The target is a bacterial Uma2 family endonuclease: MAMQIARWQFTVDDYHRMQAAGILTEDDRVELIDGEVRRMSPIGPLHAAIVKRLNTLLMPHMGTLMLISLQDPIQLNDVSEPEPDIAILRYDASYYAQHHPTPEAVLFVTEVADTLLDYDRDEKLPRYAEAGIREAWIVDVEAEIVVQYTQAIEHRYLTRREYRRGDSITSVAAPTITSRSPTFSDDECPTASGDLTSRAPDSPR

The starting design is a 72-residue minibinder: MKFDSPEAGYRRFIKIFNRGMGLDDSDKDRRLVKQFMSQVLDDIEAQADASPDDYTEIYALVRELRRKVAGA

Predicted starting complex, target first:
């Protein structure tokens, strides 16, 4: 416990007021979790690539009933407004232009955990479950798996299933969505020389 | 907040403080800003406390900044 009085718990309204006043900006890469302003890790190239691959894999399934949200806020309650890497939302003709989506709009969320697995699993996941989000995926980059969490009760997901690269994952909350588990490395990128070396017109070798 | 180092935390605090100097005053906004800045300073000190490195200069800077926040 700090020697000061208990830490102040900021509400989402407080957080929005600080944003509107210019105290917090997008460049700060922060989110509000359980009343605390938390710093998100920088998005490195591998993390960004995995998000793009997931978007490519998921987008064809949206149809007319769903929307995909990329790194935008979801207001879970009065004290938490995370920015999940991907959220699959129920379709809304306004595209949520007046208010950020709430848990009732969310079919499932996905977090790509490159360097902050503990934060995503131990801090954010319980907040999603408490808010009633029925399904969450964590892409564990180091372990090269996707972990699908379902059956949200209180602060936990009671069901957990792992998927390896190339496995098919079917969403429980959005059963029309079946996606392959993404590539977890930069194998699909040209080698470090690729984009830069095309003096390899002799690719056979 | 968790910073890459106490020095990085100090640099972020200065950005926040400079933004706060340009705010229109309302009692609620002033309280929110002071609370947030105070928590950032607390986090900087906590990280310095957890490190075996010598952060004497950081502690002195944080002490001065607390005075500025209290007087703002």
């Amino acid at each position: 416990m700090a020697m000061q009085i208990a830490r102040w718990q900021f509400t989402v309204d407080d957080y929005h007021r600080m944003q509107a006043a210019g105290i917090l900006t997008e460049d700060d890469r922060v989110e509000l979790i359980d009343g605390e302003v938390r710093r998100m890790s920088p998005i490195g190239p591998l993390h960004a690539a995995i998000v793009k691959r997931l978007n490519t894999l998921l987008m064809p399934h949206m149809g007319t009933l769903m929307l995909i949200s990329l790194q935008d806020p979801i207001q879970l309650n009065d004290v938490s407004e995370p920015e999940p890497d991907i959220a699959i939302l129920r379709y809304d003709a306004s595209y949520y232009a007046q208010h950020h989506p709430t848990p009732e709009a969310v079919l499932f969320v996905t977090e790509v955990a490159d360097t902050l697995l503990d934060y995503d699993r131990d801090e954010k996941l319980p907040r999603y479950a408490e808010a009633g989000i029925r399904e969450a995926w964590i892409v564990d980059v180091e372990a090269e798996i996707v972990v699908q969490y379902t059956q949200a009760i209180e602060h936990r997901y009671l069901t957990r299933r792992e998927y390896r690269r190339g496995d098919s994952i079917t969403s429980v909350a959005a059963p029309t969505i079946t996606s392959r588990s993404p590539t977890f490395s930069d194998d699909e990128c040209p080698t470090a020389s690729g984009d830069l070396t095309s003096r390899a017109p002799d690719s056979p070798r | 907040m968790k910073f890459d180092s106490p020095e990085a935390g100090y640099r972020r605090f200065i950005k926040i403080f400079n933004r706060g100097m340009g705010l229109d005053d309302s009692d609620k906004d002033r309280r929110l800003v002071k609370q947030f800045m105070s928590q950032v300073l607390d986090d900087i000190e906590a990280q310095a406390d957890a490190s075996p490195d010598d952060y004497t200069e950081i502690y002195a800077l944080v002490r001065e900044l607390r005075r500025k926040v209290a007087g703002a």

The site centres on a hydrophobic patch formed by the target's W8, F10, M18, I23, L24 and V37, bordered by charged residues including its R7, R17, D28 and R39. The binder lays helix 2 across the patch, while helix 1 and the adjoining loops meet the rim. Below, residues belong to the binder unless identified as the target's. All structures and outcomes are computed predictions, with nothing measured in a lab. Each variant is built on the best design so far, the incumbent, and compared with it.

R19E reverses a charge on helix 1, where the arginine forms a salt bridge with target D28, rests against target I23 and hydrogen-bonds to that residue's backbone. Predicted engagement with the target fades sharply. The variant cannot be placed reliably, but a carboxylate would probably repel target D28, and it cannot donate the hydrogen bond.

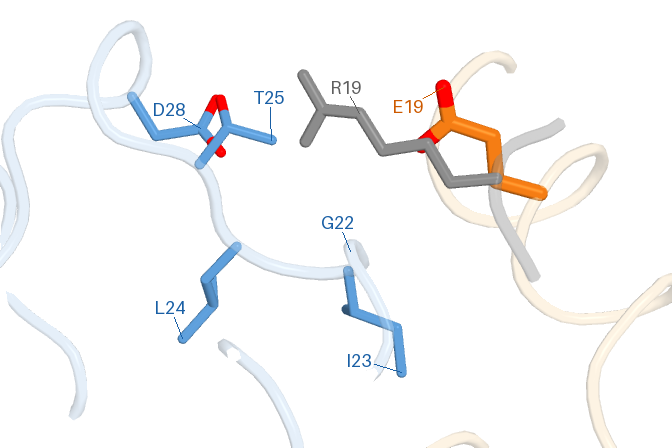
R19E beside target G22, I23, L24, T25 and D28, with the old side chain gray, the new one orange and target residues blue. These views use one predicted model apiece and draw its polar contacts as dashes; a bond that most other predictions lack is treated as absent in the text.

F3M alters the N-terminal loop, where the phenylalanine only grazes target R39. The variant is predicted to perform worse than the incumbent. No dependable arrangement emerges, and such a marginal contact does not explain the loss.

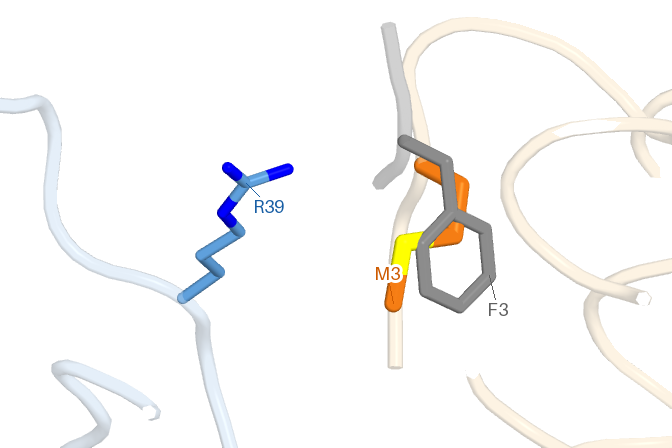
F3M beside target R39.

D43S replaces the helix 2 aspartate that pairs with target R7. This is computed to be a strongly affinity-reducing change. The new contacts are uncertain, but a short, neutral serine cannot form a salt bridge, which suggests that the charge pair secures this end of the helix.

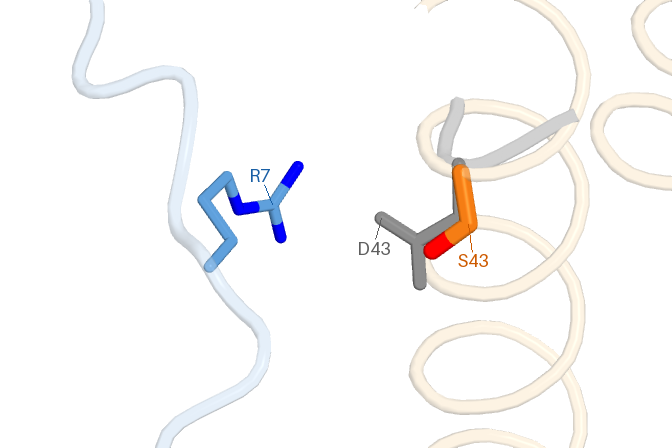
D43S beside target R7.

Q35N/F36I changes neighbours on helix 2. Q35 lies against target W8 and F10, and F36 sits among target F10, M18, I23, L24 and V37. The modelled interface is less stable, with no trustworthy placement. Both smaller side chains may fall short of the patch, though their effects cannot be separated.

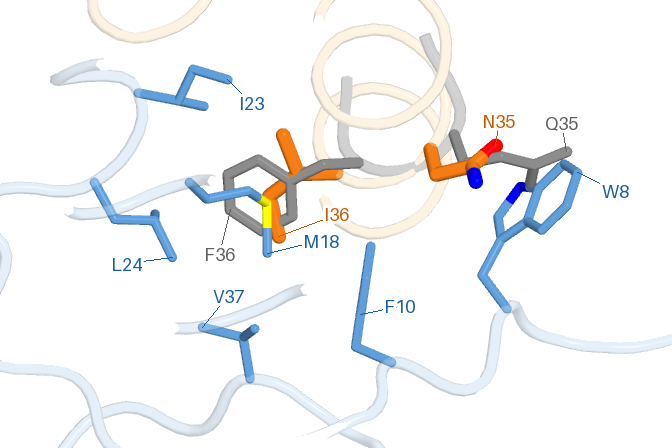
Q35N/F36I with target W8, F10, M18, I23, L24 and V37.

R19Y puts an aromatic ring in place of the arginine that links target I23 and D28. Bearing it, the binder is expected to bind much less strongly. Its position is unresolved; the likely lesson is that bulk and a hydroxyl cannot stand in for a positive charge near target D28.

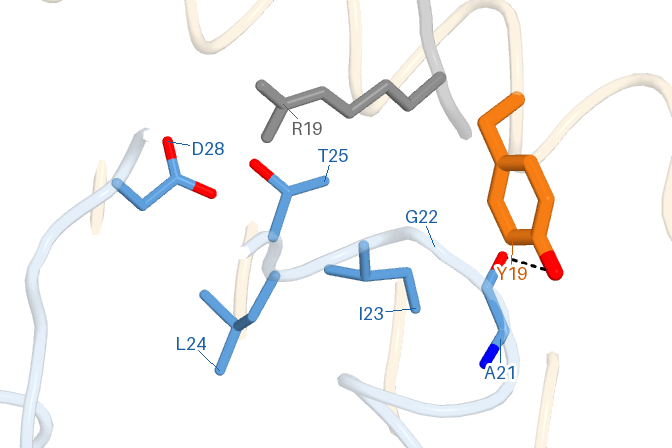
R19Y with target A21, G22, I23, L24, T25 and D28.

Q35I makes a hydrophobic residue of the glutamine lying against target W8 and F10. The target is predicted to find this binder a tighter partner, and it becomes the incumbent. I35 touches the same two rings, so the gain probably comes from offering them hydrocarbon instead of an amide that prefers water.

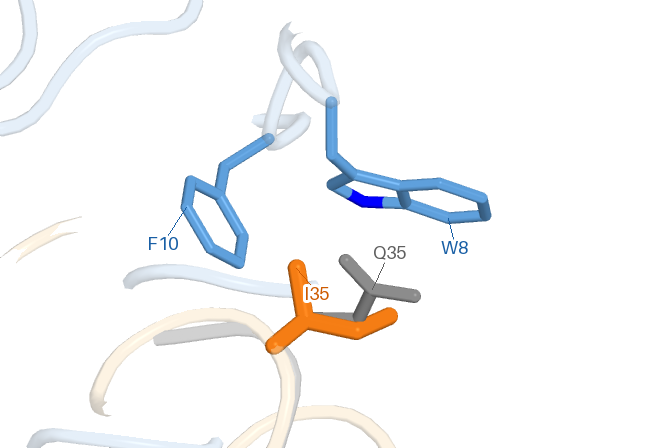
Q35I against target W8 and F10.

L23G removes a loop side chain that leans on target I23. Predicted engagement remains about steady, and the incumbent stays. G23 makes no lasting contact, but I16 now meets target I23 and R19 meets target T25, which may compensate.

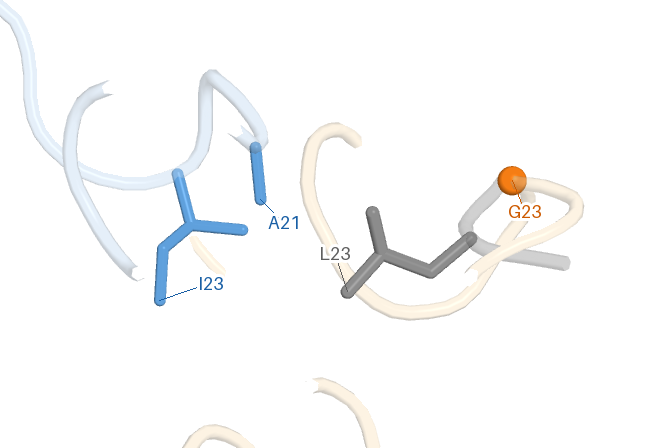
L23G near target A21 and I23.

Q39E puts a charge on the helix 2 glutamine that lies along target R7 and hydrogen-bonds to the backbone of target W8. In the prediction it performs far worse than the incumbent, and its placement is unreliable. An acid beside arginine looks attractive, but glutamate lacks the amide's hydrogen-bond donor and may leave a negative charge facing a backbone carbonyl.

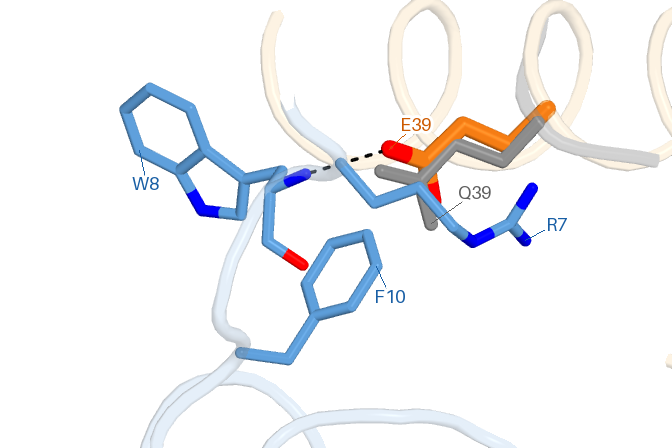
Q39E with target R7, W8 and F10.

R19N substitutes a short amide for the arginine that holds target D28 and the backbone of target I23. The change is computed to reduce affinity. N19 still touches target I23 and hydrogen-bonds to the backbone of target G22, but the salt bridge is gone, and L23 and F36 both lose target I23. Asparagine seems able to do only part of arginine's job.

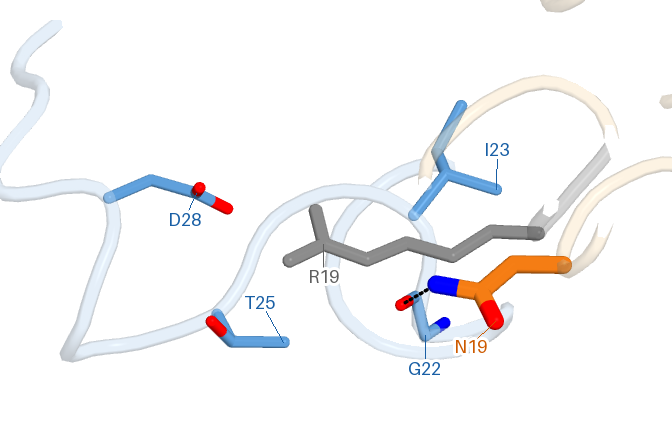
R19N with target G22, I23, T25 and D28.

F3R places a positive charge where phenylalanine brushes target R39. The modelled interface is much less stable, and no reliable contacts can be read. Repulsion from target R39 may contribute, but neutral methionine also lost ground, so the ring may help organise the binder's own loop.

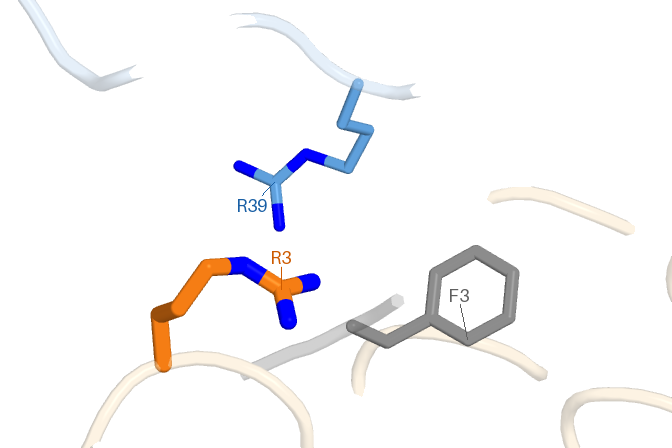
F3R near target R39, with the variant laid onto the earlier design's pose.

D29E/F36N lengthens the acid paired with target R17 and replaces the ring in the hydrophobic patch with a small amide. The binder is expected to bind far less strongly and has no well-defined position. A polar group among the target's nonpolar residues is a plausible cause, although D29E may share the responsibility.

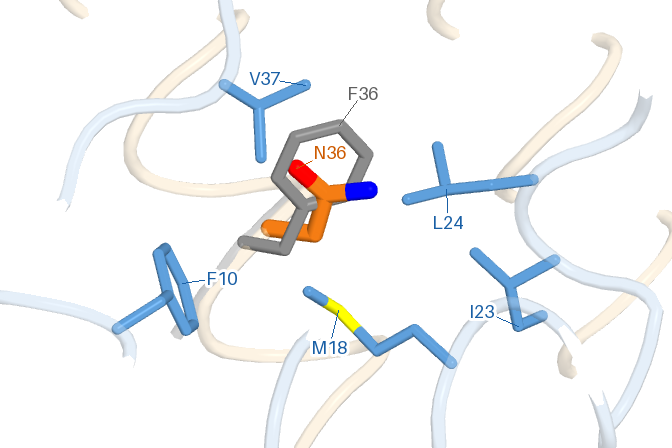
F36N among target F10, M18, I23, L24 and V37, with the variant laid onto the earlier design's pose.

D25L changes a loop aspartate that has no persistent contact with the target. The prediction is a far tighter partner, and D25L joins Q35I in the incumbent. L25 itself only skims target A21. Around it, I16, R19 and L23 gain contacts with target I23, T25 and G22 respectively, while R12 loses its salt bridge to target D28 and F36 loses target I23. These mixed shifts do not readily explain so large a gain; perhaps removing a charge lets the loop settle against a largely nonpolar edge.

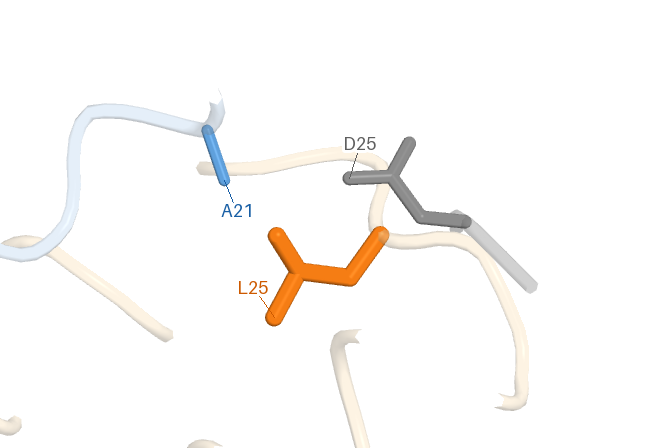
D25L beside target A21.

Q39N shortens the glutamine that touches target R7 and W8 and hydrogen-bonds to the latter's backbone. Predicted engagement fades. N39 keeps only target R7, and packing shifts elsewhere, with I16 and R19 easing off target I23 as L25 reaches it. Taken with Q39E, this suggests that the hydrogen bond needs both an amide and glutamine's reach.

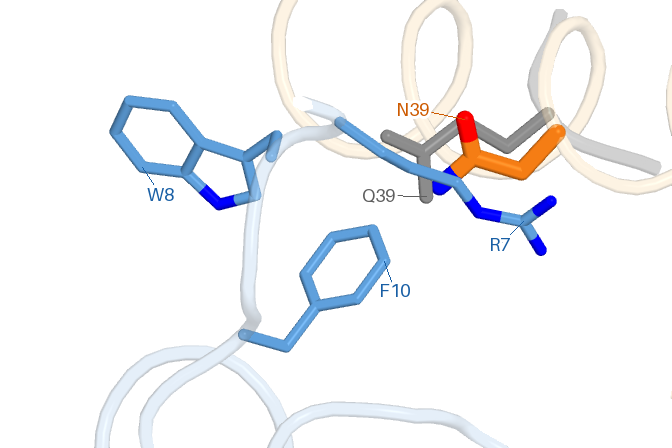
Q39N with target R7, W8 and F10.

R12F/T56S alters helices 1 and 3. R12 hydrogen-bonds to the backbone of target D28 and lies against the like-charged target R39, while T56 has no steady contact. The variant is predicted to perform on par with the incumbent and is not kept. F12 grazes target D28 and V30, and S56 stays out of the interface. K15 gains a salt bridge to target D28 and F3 settles against target R39, but K2 and D4 lose their bonds to that arginine, so gains and losses may cancel.

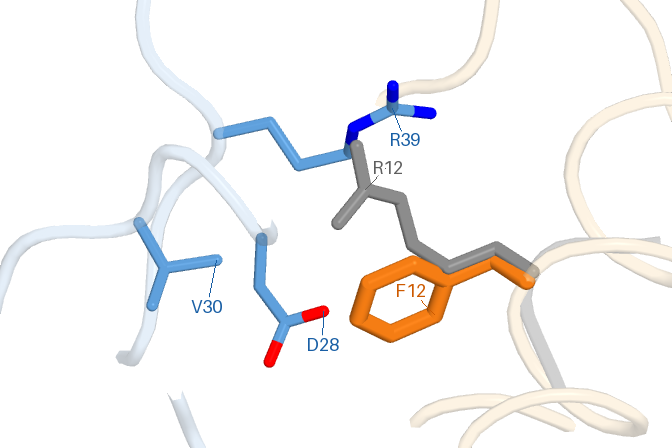
R12F with target D28, V30 and R39.

R12F/I58M replaces the same arginine beside target D28 and R39, along with another helix 3 residue outside the interface. The computed effect is roughly affinity-neutral, and the incumbent stands. F12 lightly touches both target residues, and M58 makes no steady contact. K15 again pairs with target D28 as K2 and D4 release target R39, suggesting that this rim can be satisfied in more than one way.

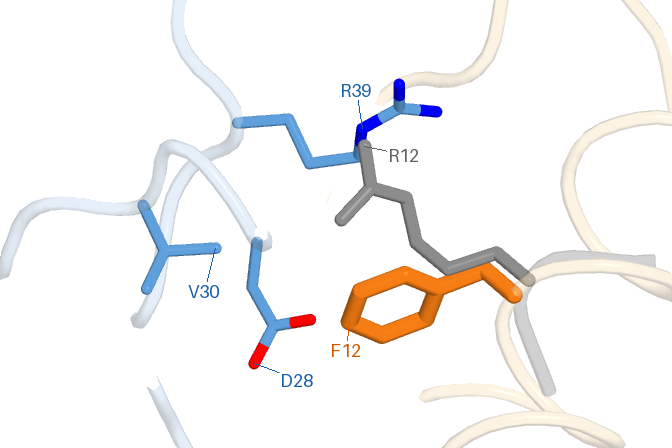
R12F, from R12F/I58M, with target D28, V30 and R39.

D29Y exchanges the aspartate salt-bridged to target R17 for a large neutral ring. The modelled interface is far less stable. Y29 rests against target R17, but the charge pair is lost and K28 no longer packs against that arginine. Contact alone appears a poor replacement for complementary charge.

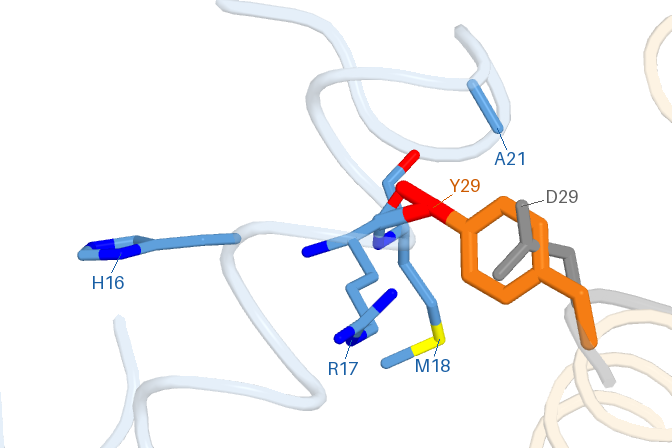
D29Y with target H16, R17, M18 and A21.

V33F/L65G enlarges a helix 2 residue touching target I23 and removes a helix 3 side chain with no steady target contact. The binder is expected to bind more strongly, and both substitutions enter the incumbent. F33 stays on target I23, which L25 now also reaches; I16 shifts from there to target D28, and D29 adds target A21. R19 loses its packing against target I23, and F36 against target M18. The larger ring may cover this edge better, but neither substitution is tested alone.

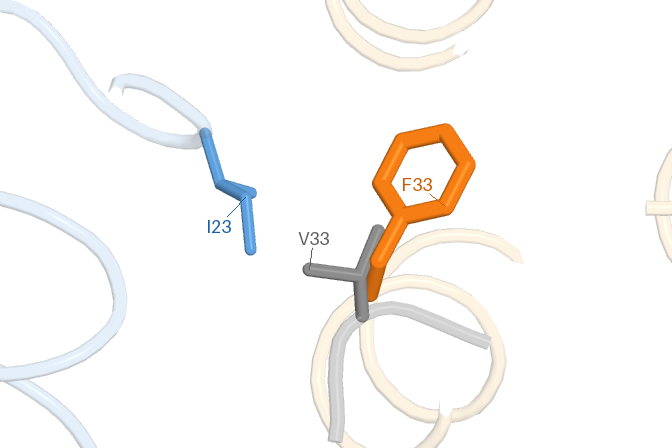
V33F against target I23.

F36L trades the ring contacting target F10, L24 and V37 for a branched aliphatic side chain. The target is predicted to find this an essentially unchanged partner, so F36 stays. L36 keeps those contacts and adds target M18, while R19 gains a hydrogen bond to the backbone of target G22. A well-fitting hydrophobic group seems to matter more here than aromaticity.

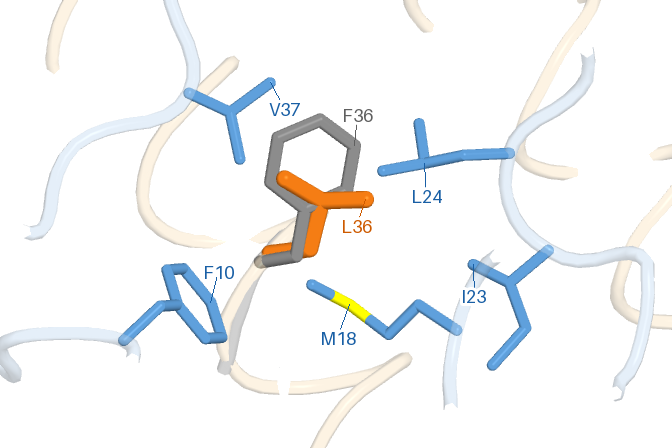
F36L among target F10, M18, I23, L24 and V37.

The best design overall carries D25L/V33F/Q35I/L65G, has a confidently modelled interface and is predicted to be far better than the start: MKFDSPEAGYRRFIKIFNRGMGLDLSDKDRRLFKIFMSQVLDDIEAQADASPDDYTEIYALVREGRRKVAGA

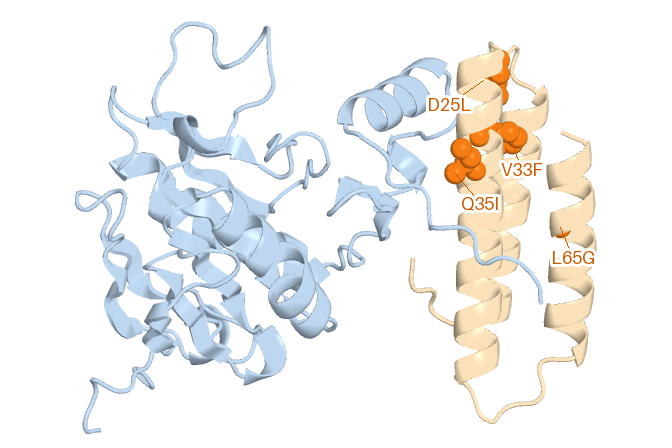
The final complex, with the target pale blue, the binder pale orange and side chains that differ from the start as orange spheres.

Against this target, the predictions favor a hydrophobic face on helix 2: L32 against target F10 and M18, isoleucine at 35 over target W8 and F10, and phenylalanine or leucine at 36. They also favor leucine over aspartate at loop position 25, and phenylalanine at 33 beside target I23, at least in company with L65G. Around that core they call for closely matched polar groups: arginine at 19 for target D28 and the nearby backbone, aspartates at 29 and 43 for target R17 and R7, and glutamine at 39 for the backbone of target W8.

Positions 12 and 23 appear tolerant of the substitutions tried, whereas F3 is best kept despite its slight contact. The predictions argue against removing or reversing the charges at 19, 29 and 43, against shortening Q39 or making it acidic, and, less certainly, against small polar residues facing the hydrophobic patch.